The target was the phospholipase D-like domain-containing protein from Deinococcus.

Target sequence: MTTAGAQASPRVALNVAVNLIARAQNSLLIYAPTMQNPEVTTAYRQAVARDVTTVIITTPEAVRQGSRNERVVQVAFAGWDTEVTQLYAPNVTNAATSVPFVVIDETFALVGRNLTRIPLPGDSVQVDLVRDPKIVASLVKWVKANAQANPQVDLLKWFSNRLKRS

Starting binder sequence: DPEVERLRKKLYRLFGMQASQLFIQNDAQEEIEKKQAEGKEENKKIIAGNRRIIADAQAIYDGIKPEAFKVEEQYEEAKARAAAANQ

The two are predicted to dock like this:
Amino acid sequence: MTTAGAQASPRVALNVAVNLIARAQNSLLIYAPTMQNPEVTTAYRQAVARDVTTVIITTPEAVRQGSRNERVVQVAFAGWDTEVTQLYAPNVTNAATSVPFVVIDETFALVGRNLTRIPLPGDSVQVDLVRDPKIVASLVKWVKANAQANPQVDLLKWFSNRLKRS
Amino acid sequence: DPEVERLRKKLYRLFGMQASQLFIQNDAQEEIEKKQAEGKEENKKIIAGNRRIIADAQAIYDGIKPEAFKVEEQYEEAKARAAAANQ
Repeated sequence: MTTAGAQASPRVALNVAVNLIARAQNSLLIYAPTMQNPEVTTAYRQAVARDVTTVIITTPEAVRQGSRNERVVQVAFAGWDTEVTQLYAPNVTNAATSVPFVVIDETFALVGRNLTRIPLPGDSVQVDLVRDPKIVASLVKWVKANAQANPQVDLLKWFSNRLKRS
Repeated sequence: DPEVERLRKKLYRLFGMQASQLFIQNDAQEEIEKKQAEGKEENKKIIAGNRRIIADAQAIYDGIKPEAFKVEEQYEEAKARAAAANQ
């Protein structure tokens, strides 16, 4: 049953992935339950600085104030202008959401845990590069469906509450 | 309304600066916990340095806080004035 033509997704080094994110032209559609990778955060900020529209799907735990995962909210806020970035934290996971991803320009995706975690010393840090149009379309649909089904996180109100309590 | 937009942007800048200081503190605290788990006497200087980073970040955060909350109040008042003018 395994097909002879089956092809594993190529893997790319994280620094290549970071450059691809930073050079997005139209959109970034992101699933990030955490965000502790500073190079990816910097690449995201570069894209947002060029008004690339972004949508971030995260989790309720990530937006809980004081959590270790709340850095996702900082990433969403980092453009200093929430009009190009939307953040959503759906209450119900859609089962396919254990692996972070970034869909670039709705044409290809970067997939893997190394998008959101700090690399350990000595690790060969890679992520999957996904170009299969059906897989990319499925990720796009998933992000848009979660954005459509949930209210945006109100970033100013979130920070107002967070900062008053600290 | 241009005044609402001006205040919104100013508030985002001030809150962003405060948030950055909280994240600096979180990073420094994680480094402290990692080095404490190693249990090495040679790490005491690293731990002390990270504690100073936390204290310095808290001071910057506290210094911004009064202006940030003043601007937030101005922003909410400006939004209310703009909403009333559009009635």

All structures and outcomes here were computed predictions, and none was measured in a lab.

Trial 1 made two mutations in the binder's first helix, G16S and E30D, and in the prediction the variant looked like a better binder than the starting design, which was the initial reference. G16 had only grazed the target's F77 and W80, whereas serine formed a hydrogen bond to the backbone of F77. The shorter aspartate at position 30 kept the salt bridge to the target's R71. Elsewhere, the binder's R8 traded a salt bridge with the target's E83 for a hydrogen bond to T82. A small hydroxyl meeting exposed backbone was a plausible source of the gain, but neither mutation was tested alone. Both were carried forward in the new reference.

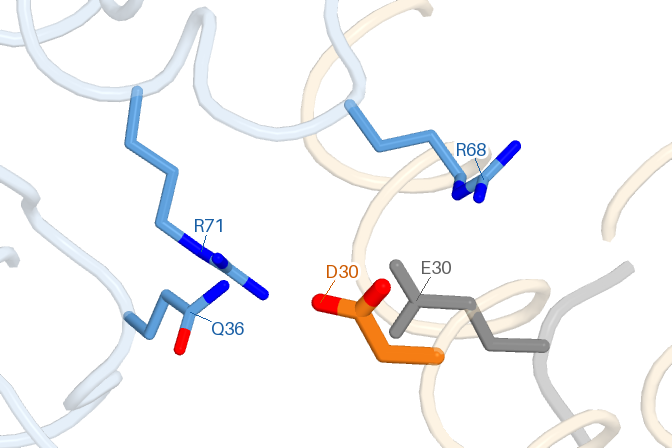
E30D is shown near the target's Q36, R68 and R71, with the old side chain in gray, the new one in orange and target residues in blue. Dashes in these pictures mark polar contacts in a single prediction; a bond that most other predictions lack is treated as absent in the text.

Trial 2 made Y75S in the second helix, and predicted engagement of the target waned sharply. The tyrosine had rested against the target's L156, and with serine the binder could not be placed reliably. A small polar side chain probably could not replace the ring's cover over that leucine. The reference was kept.

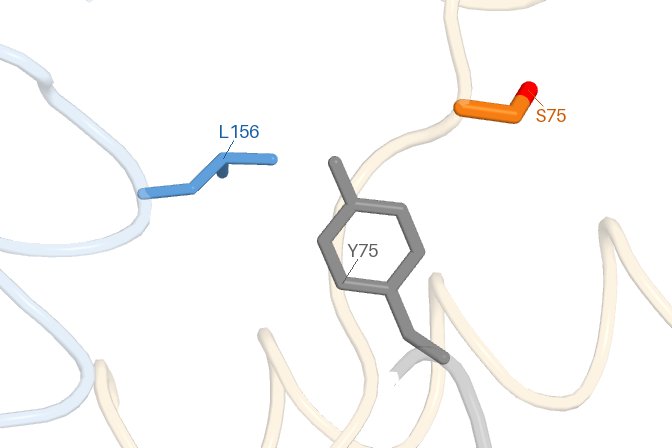
Y75S is shown beside the target's L156, with the variant laid onto the reference's pose.

Trial 3 made Y12W in the first helix, and its effect on modelled binding was to strengthen it. Tyrosine had hydrogen-bonded to the target's backbone at A76 and G79 and lain against F77, G79, W80, T82 and L156. Tryptophan kept the G79 bond and packed among A76, F77, D81, T82, L155 and L156. The larger indole seemed to fill this junction of loop and helices better while still offering a hydrogen bond donor. Y12W joined the reference.

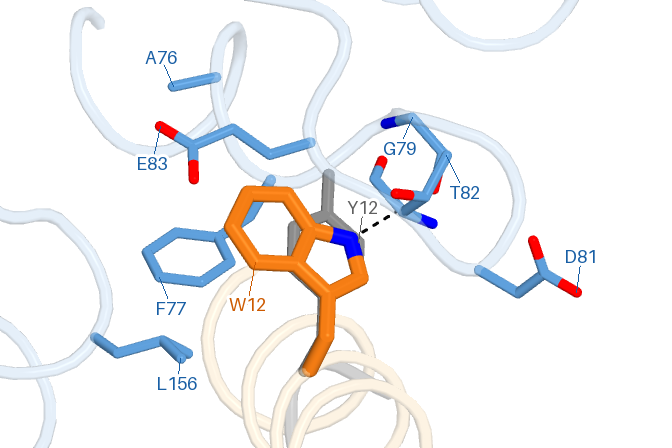
Y12W is shown among the target's A76, F77, G79, D81, T82 and L156.

Trial 4 made F15M in the first helix, and the modelled variant looked like a far worse binder than the reference. Methionine touched the same target residues as phenylalanine had, namely F77, L156, F159 and S160, although the binder's Y61 lost contact with F159. So small a change in contacts did not explain so large a drop. A flat, rigid ring may have suited these aromatic neighbours better than a flexible chain. The mutation was dropped.

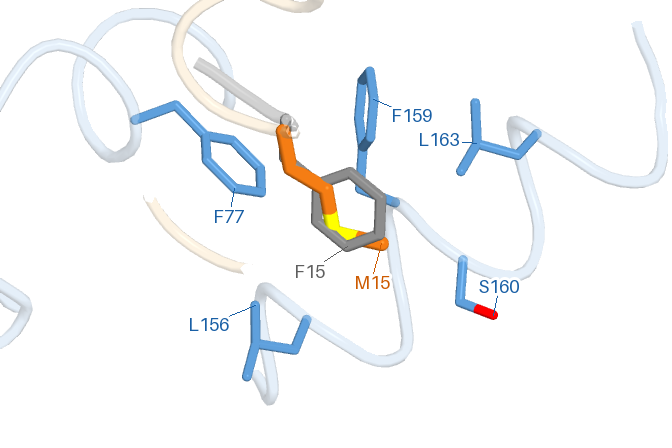
F15M is shown with the target's F77, L156, F159, S160 and L163.

Trial 5 made F15W at the same position, and computed engagement fell steeply. No dependable bound arrangement emerged to compare with phenylalanine's seat against the target's F77, L156, F159 and S160. The indole may have been too bulky or the wrong shape for that patch, which suggested that being aromatic was not enough. The reference kept F15.

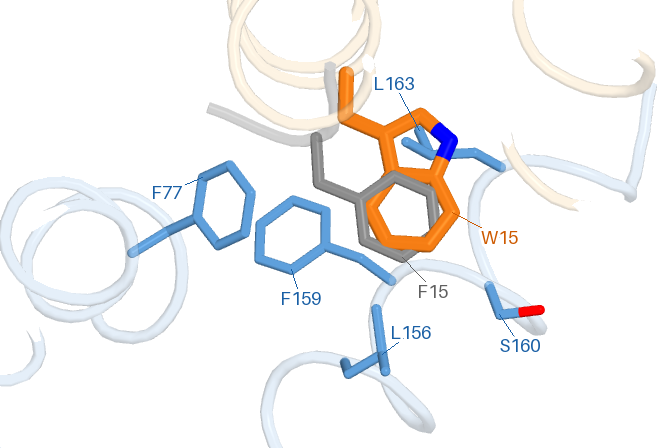
F15W is shown against the target's F77, L156, F159, S160 and L163.

Trial 6 paired F15W with D27A, also in the first helix, and together they greatly weakened predicted binding. Alanine removed the carboxylate that had paired with the target's R71, and again the binder's placement was too uncertain to read new contacts. Because F15W alone had already caused a large loss, the trial said little about D27A. Neither mutation was kept.

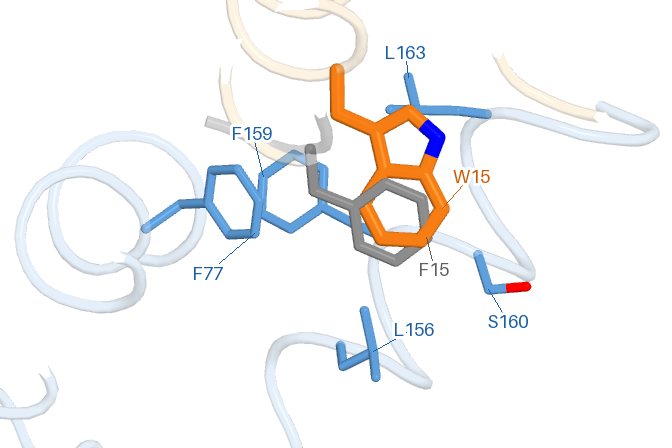
The F15W mutation of this pair is shown with the target's F77, L156, F159, S160 and L163.

Trial 7 made Y61L in the second helix, and the variant was predicted to be a worse binder than the reference. Tyrosine had leaned on the target's F159 and S166 and hydrogen-bonded to the latter, while leucine merely brushed L163 and S166. The binder's Q18 gained contacts with the target's F159 and L163, but W12 lost its bond to the target's G79 and its packing against A76 and T82. Leucine probably lacked the reach of the phenol, and the binder appeared to settle differently as a result. Y61 stayed.

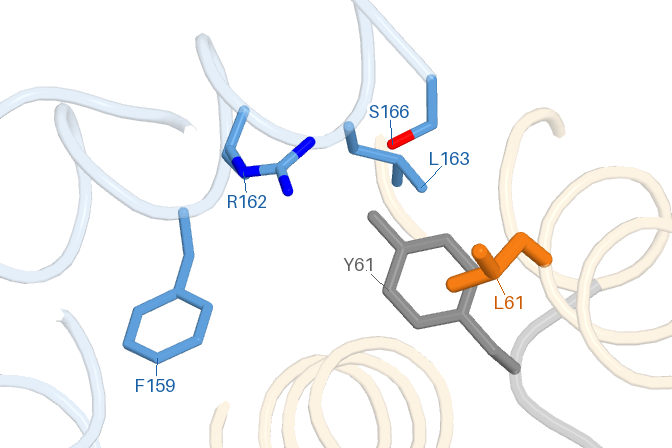
Y61L is shown near the target's F159, R162, L163 and S166.

Trial 8 made F69Y in the second helix, and modelled engagement remained about the same. Both rings lay against the target's L163 and K164, and the added hydroxyl found no hydrogen bond partner on the target. The shared ring presumably supplied what mattered here. The reference retained F69.

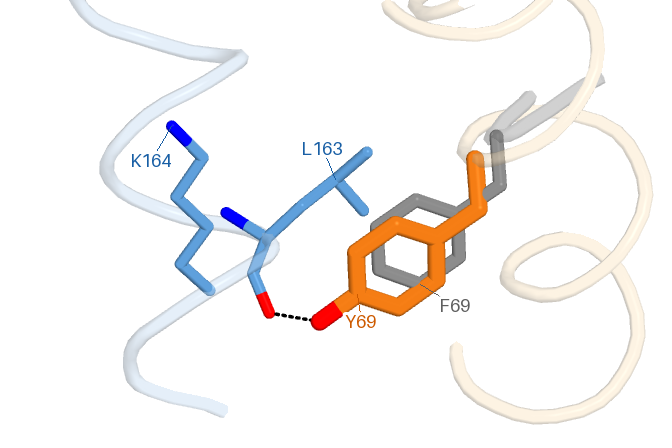
F69Y is shown beside the target's L163 and K164.

Trial 9 combined D30Y in the first helix with E72L in the second, and the predicted effect was to weaken binding. D30 had formed salt bridges with the target's R68 and R71, which tyrosine exchanged for contact with I118. E72 had hydrogen-bonded to the target's S160, whereas leucine only lay against S160 and K164. The new nonpolar contacts apparently did not repay the lost polar ones, though the cost could not be assigned to either mutation. Both were set aside.

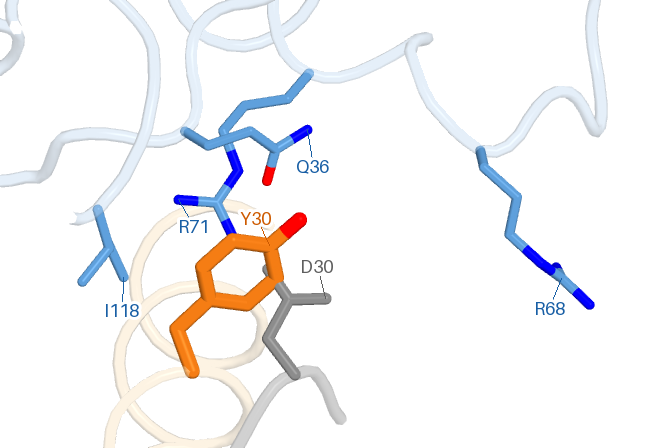
D30Y is shown with the target's Q36, R68, R71 and I118.

Trial 10 made D27L in the first helix, and the computed variant looked like a better binder than the reference. The aspartate's salt bridge to the target's R71 gave way to leucine packing against P38. The binder's A19 also lost contact with the target's F159, and the backbone of its N26 lost a hydrogen bond to R71. Covering the nonpolar proline ring may have been worth more than the charge pair, particularly as the binder's D30 still engaged that arginine. D27L was carried forward.

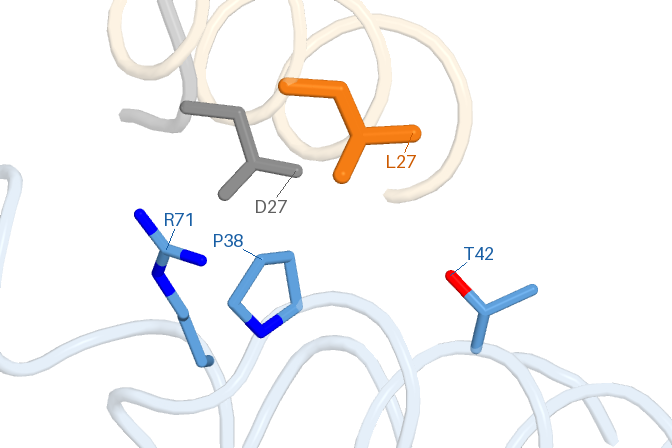
D27L is shown near the target's P38, T42 and R71.

Trial 11 combined W12H in the first helix with K65N in the second, and predicted engagement dropped markedly. Histidine kept only the target's F77 and T82 from tryptophan's broad set of partners, and it lost the hydrogen bond to G79. Asparagine at position 65 touched the target's L163, as lysine had. The contacts pointed to an underfilled site around position 12 as the likelier cause, but the trial did not isolate it. The reference was unchanged.

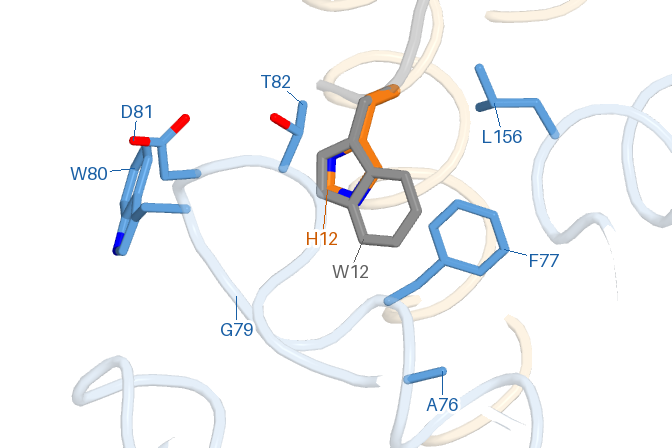
W12H is shown among the target's A76, F77, G79, D81, T82 and L156.

Trial 12 paired F15W in the first helix with Y61F in the second, and the result was much weaker modelled binding. This time W15 could be placed, touching phenylalanine's former partners as well as the target's L163. The binder's R8 gained hydrogen bonds to the target's backbone at W80 and D81, but W12 came away from the target's A76, T82 and L155. F61 lost tyrosine's hydrogen bond to the target's R162 and shifted from F159 to L163 and S166. Extra bulk at position 15 may have unseated the neighbouring W12, consistent with the earlier F15W losses, while the share due to Y61F remained unknown. Neither was kept.

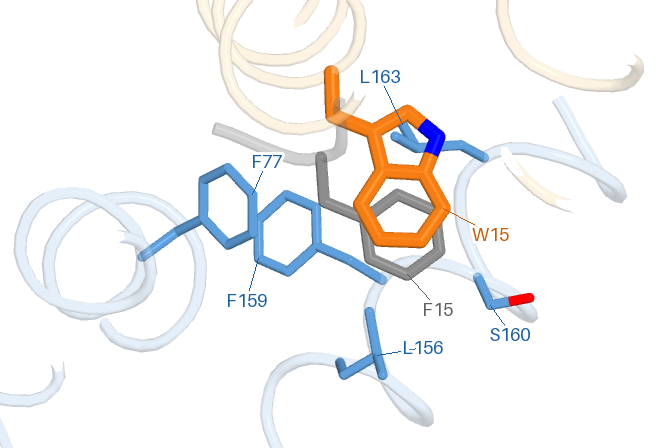
F15W is shown surrounded by the target's F77, L156, F159, S160 and L163.

Trial 13 made R8H and F23Q, both in the first helix, and the variant looked like a far poorer binder than the reference in the prediction. Histidine still touched the target's D81 and L156 but lacked arginine's salt bridge to D81 and hydrogen bond to T82. F23 had spanned the target's T41, T42, R45 and Q74, of which glutamine reached only Q74. Either the lost charge pair or the lost ring packing could have driven the decline. Both mutations were discarded.

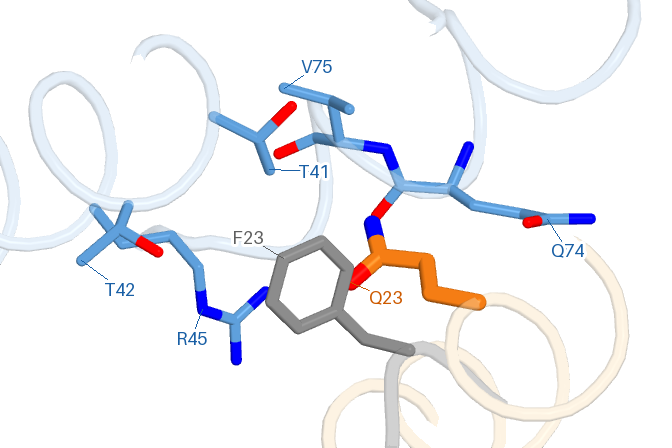
F23Q is shown with the target's T41, T42, R45, Q74 and V75.

Trial 14 made F15L in the first helix, and computed engagement diminished greatly. Leucine held on to the target's F77 and F159 and reached L163, but gave up L156 and S160. The binder's W12 also lost the target's A76 and T82, and its L22 lost the target's R162. Taken with methionine and tryptophan, this suggested that the site depended on phenylalanine's particular shape as well as its hydrophobicity. F15 stayed in the reference.

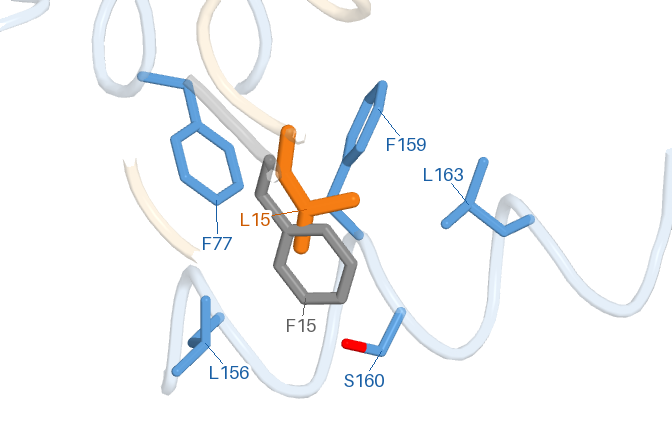
F15L is shown beside the target's F77, L156, F159, S160 and L163.

Trial 15 made A68M in the second helix, and its predicted effect was to weaken binding severely. Alanine had made only glancing contact with the target's L163, and the methionine variant yielded no trustworthy placement. The longer side chain may have crowded the interface or the binder's own helices, but there were no contacts to confirm either. The mutation was not retained.

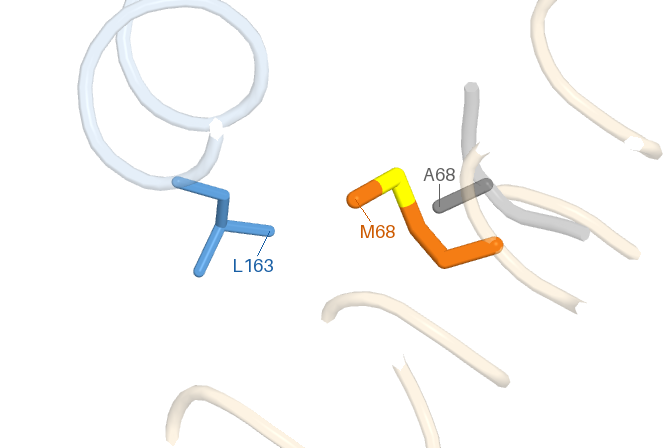
A68M is shown next to the target's L163.

Trial 16 made N26H in the first helix, and the modelled variant appeared to be a worse binder than the reference. Histidine preserved asparagine's hydrogen bond to the target's Q74 and added contact with R71, while the binder's Y61 lost its hydrogen bond to the target's R162. The local contacts did not explain the decline, although the larger ring could have nudged the binder. N26 was kept.

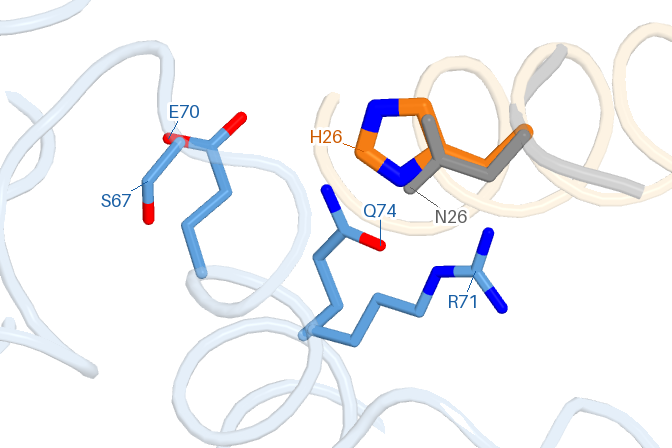
N26H is shown near the target's S67, E70, R71 and Q74.

Trial 17 made W12F and F23Y, both in the first helix, and predicted engagement fell far below that of the reference. F12 retained much of the packing, including the target's F77, T82, L155 and L156, but had no side-chain donor for the G79 backbone. Y23 hydrogen-bonded to the target's T41 and the backbone of M35, and left T42, R45 and Q74 for R71 and V75. The binder's Y61 and E72 also lost their polar links to the target's R162 and K164, respectively. The missing indole, the repositioned ring at position 23, or both could have been responsible. Neither mutation was carried forward.

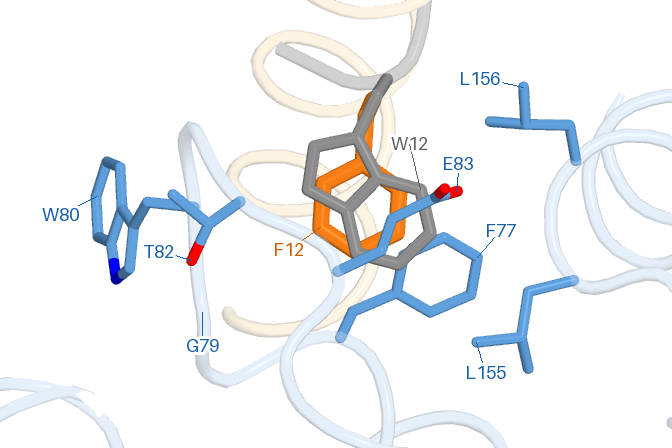
W12F is shown among the target's F77, G79, W80, T82, L155 and L156.

The best design overall was the reference set in trial 10, carrying Y12W, G16S, D27L and E30D. It was predicted to bind far better than the start, and its interface was modelled with confidence.

Final binder sequence: DPEVERLRKKLWRLFSMQASQLFIQNLAQDEIEKKQAEGKEENKKIIAGNRRIIADAQAIYDGIKPEAFKVEEQYEEAKARAAAANQ

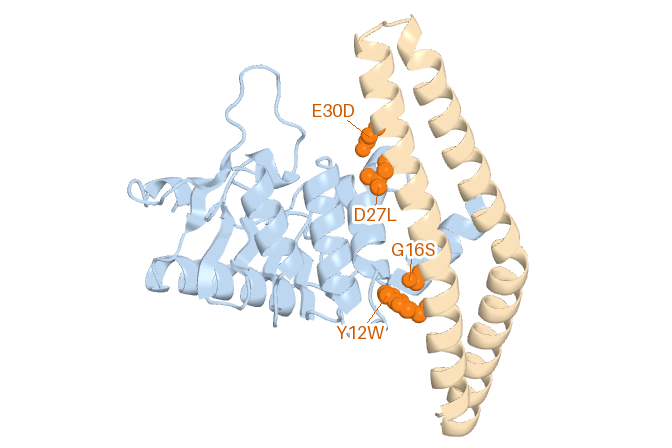
The whole final complex is shown with the target in pale blue, the binder in pale orange and the side chains that differ from the start as orange spheres.

The predictions favored a binder whose first helix set aromatic side chains against the target's F77, L156 and F159. Binder position 15 needed phenylalanine, since methionine, leucine and tryptophan each caused a large predicted loss. Position 12 did best with tryptophan, which combined broad packing with a hydrogen bond to the target's G79. Further along, leucine at position 27 was preferred to aspartate and lay against the target's P38. On the second helix, tyrosine outperformed leucine at position 61 and serine at position 75, while position 69 accepted either phenylalanine or tyrosine.

Other preferences rested on paired mutations and were less certain. They were arginine at binder position 8 for the target's D81 and T82, serine at 16 for the backbone of F77, phenylalanine at 23 for the surface around T41 and Q74, an acid at 30 for R68 and R71, and glutamate at 72 for S160 and K164. The predictions argued against shrinking the aromatic anchors, and against enlarging the binder's A68 to methionine or its N26 to histidine. They also gave little reason to pursue added contacts for their own sake, since several variants gained some while disturbing W12 or Y61 and were predicted to bind more weakly.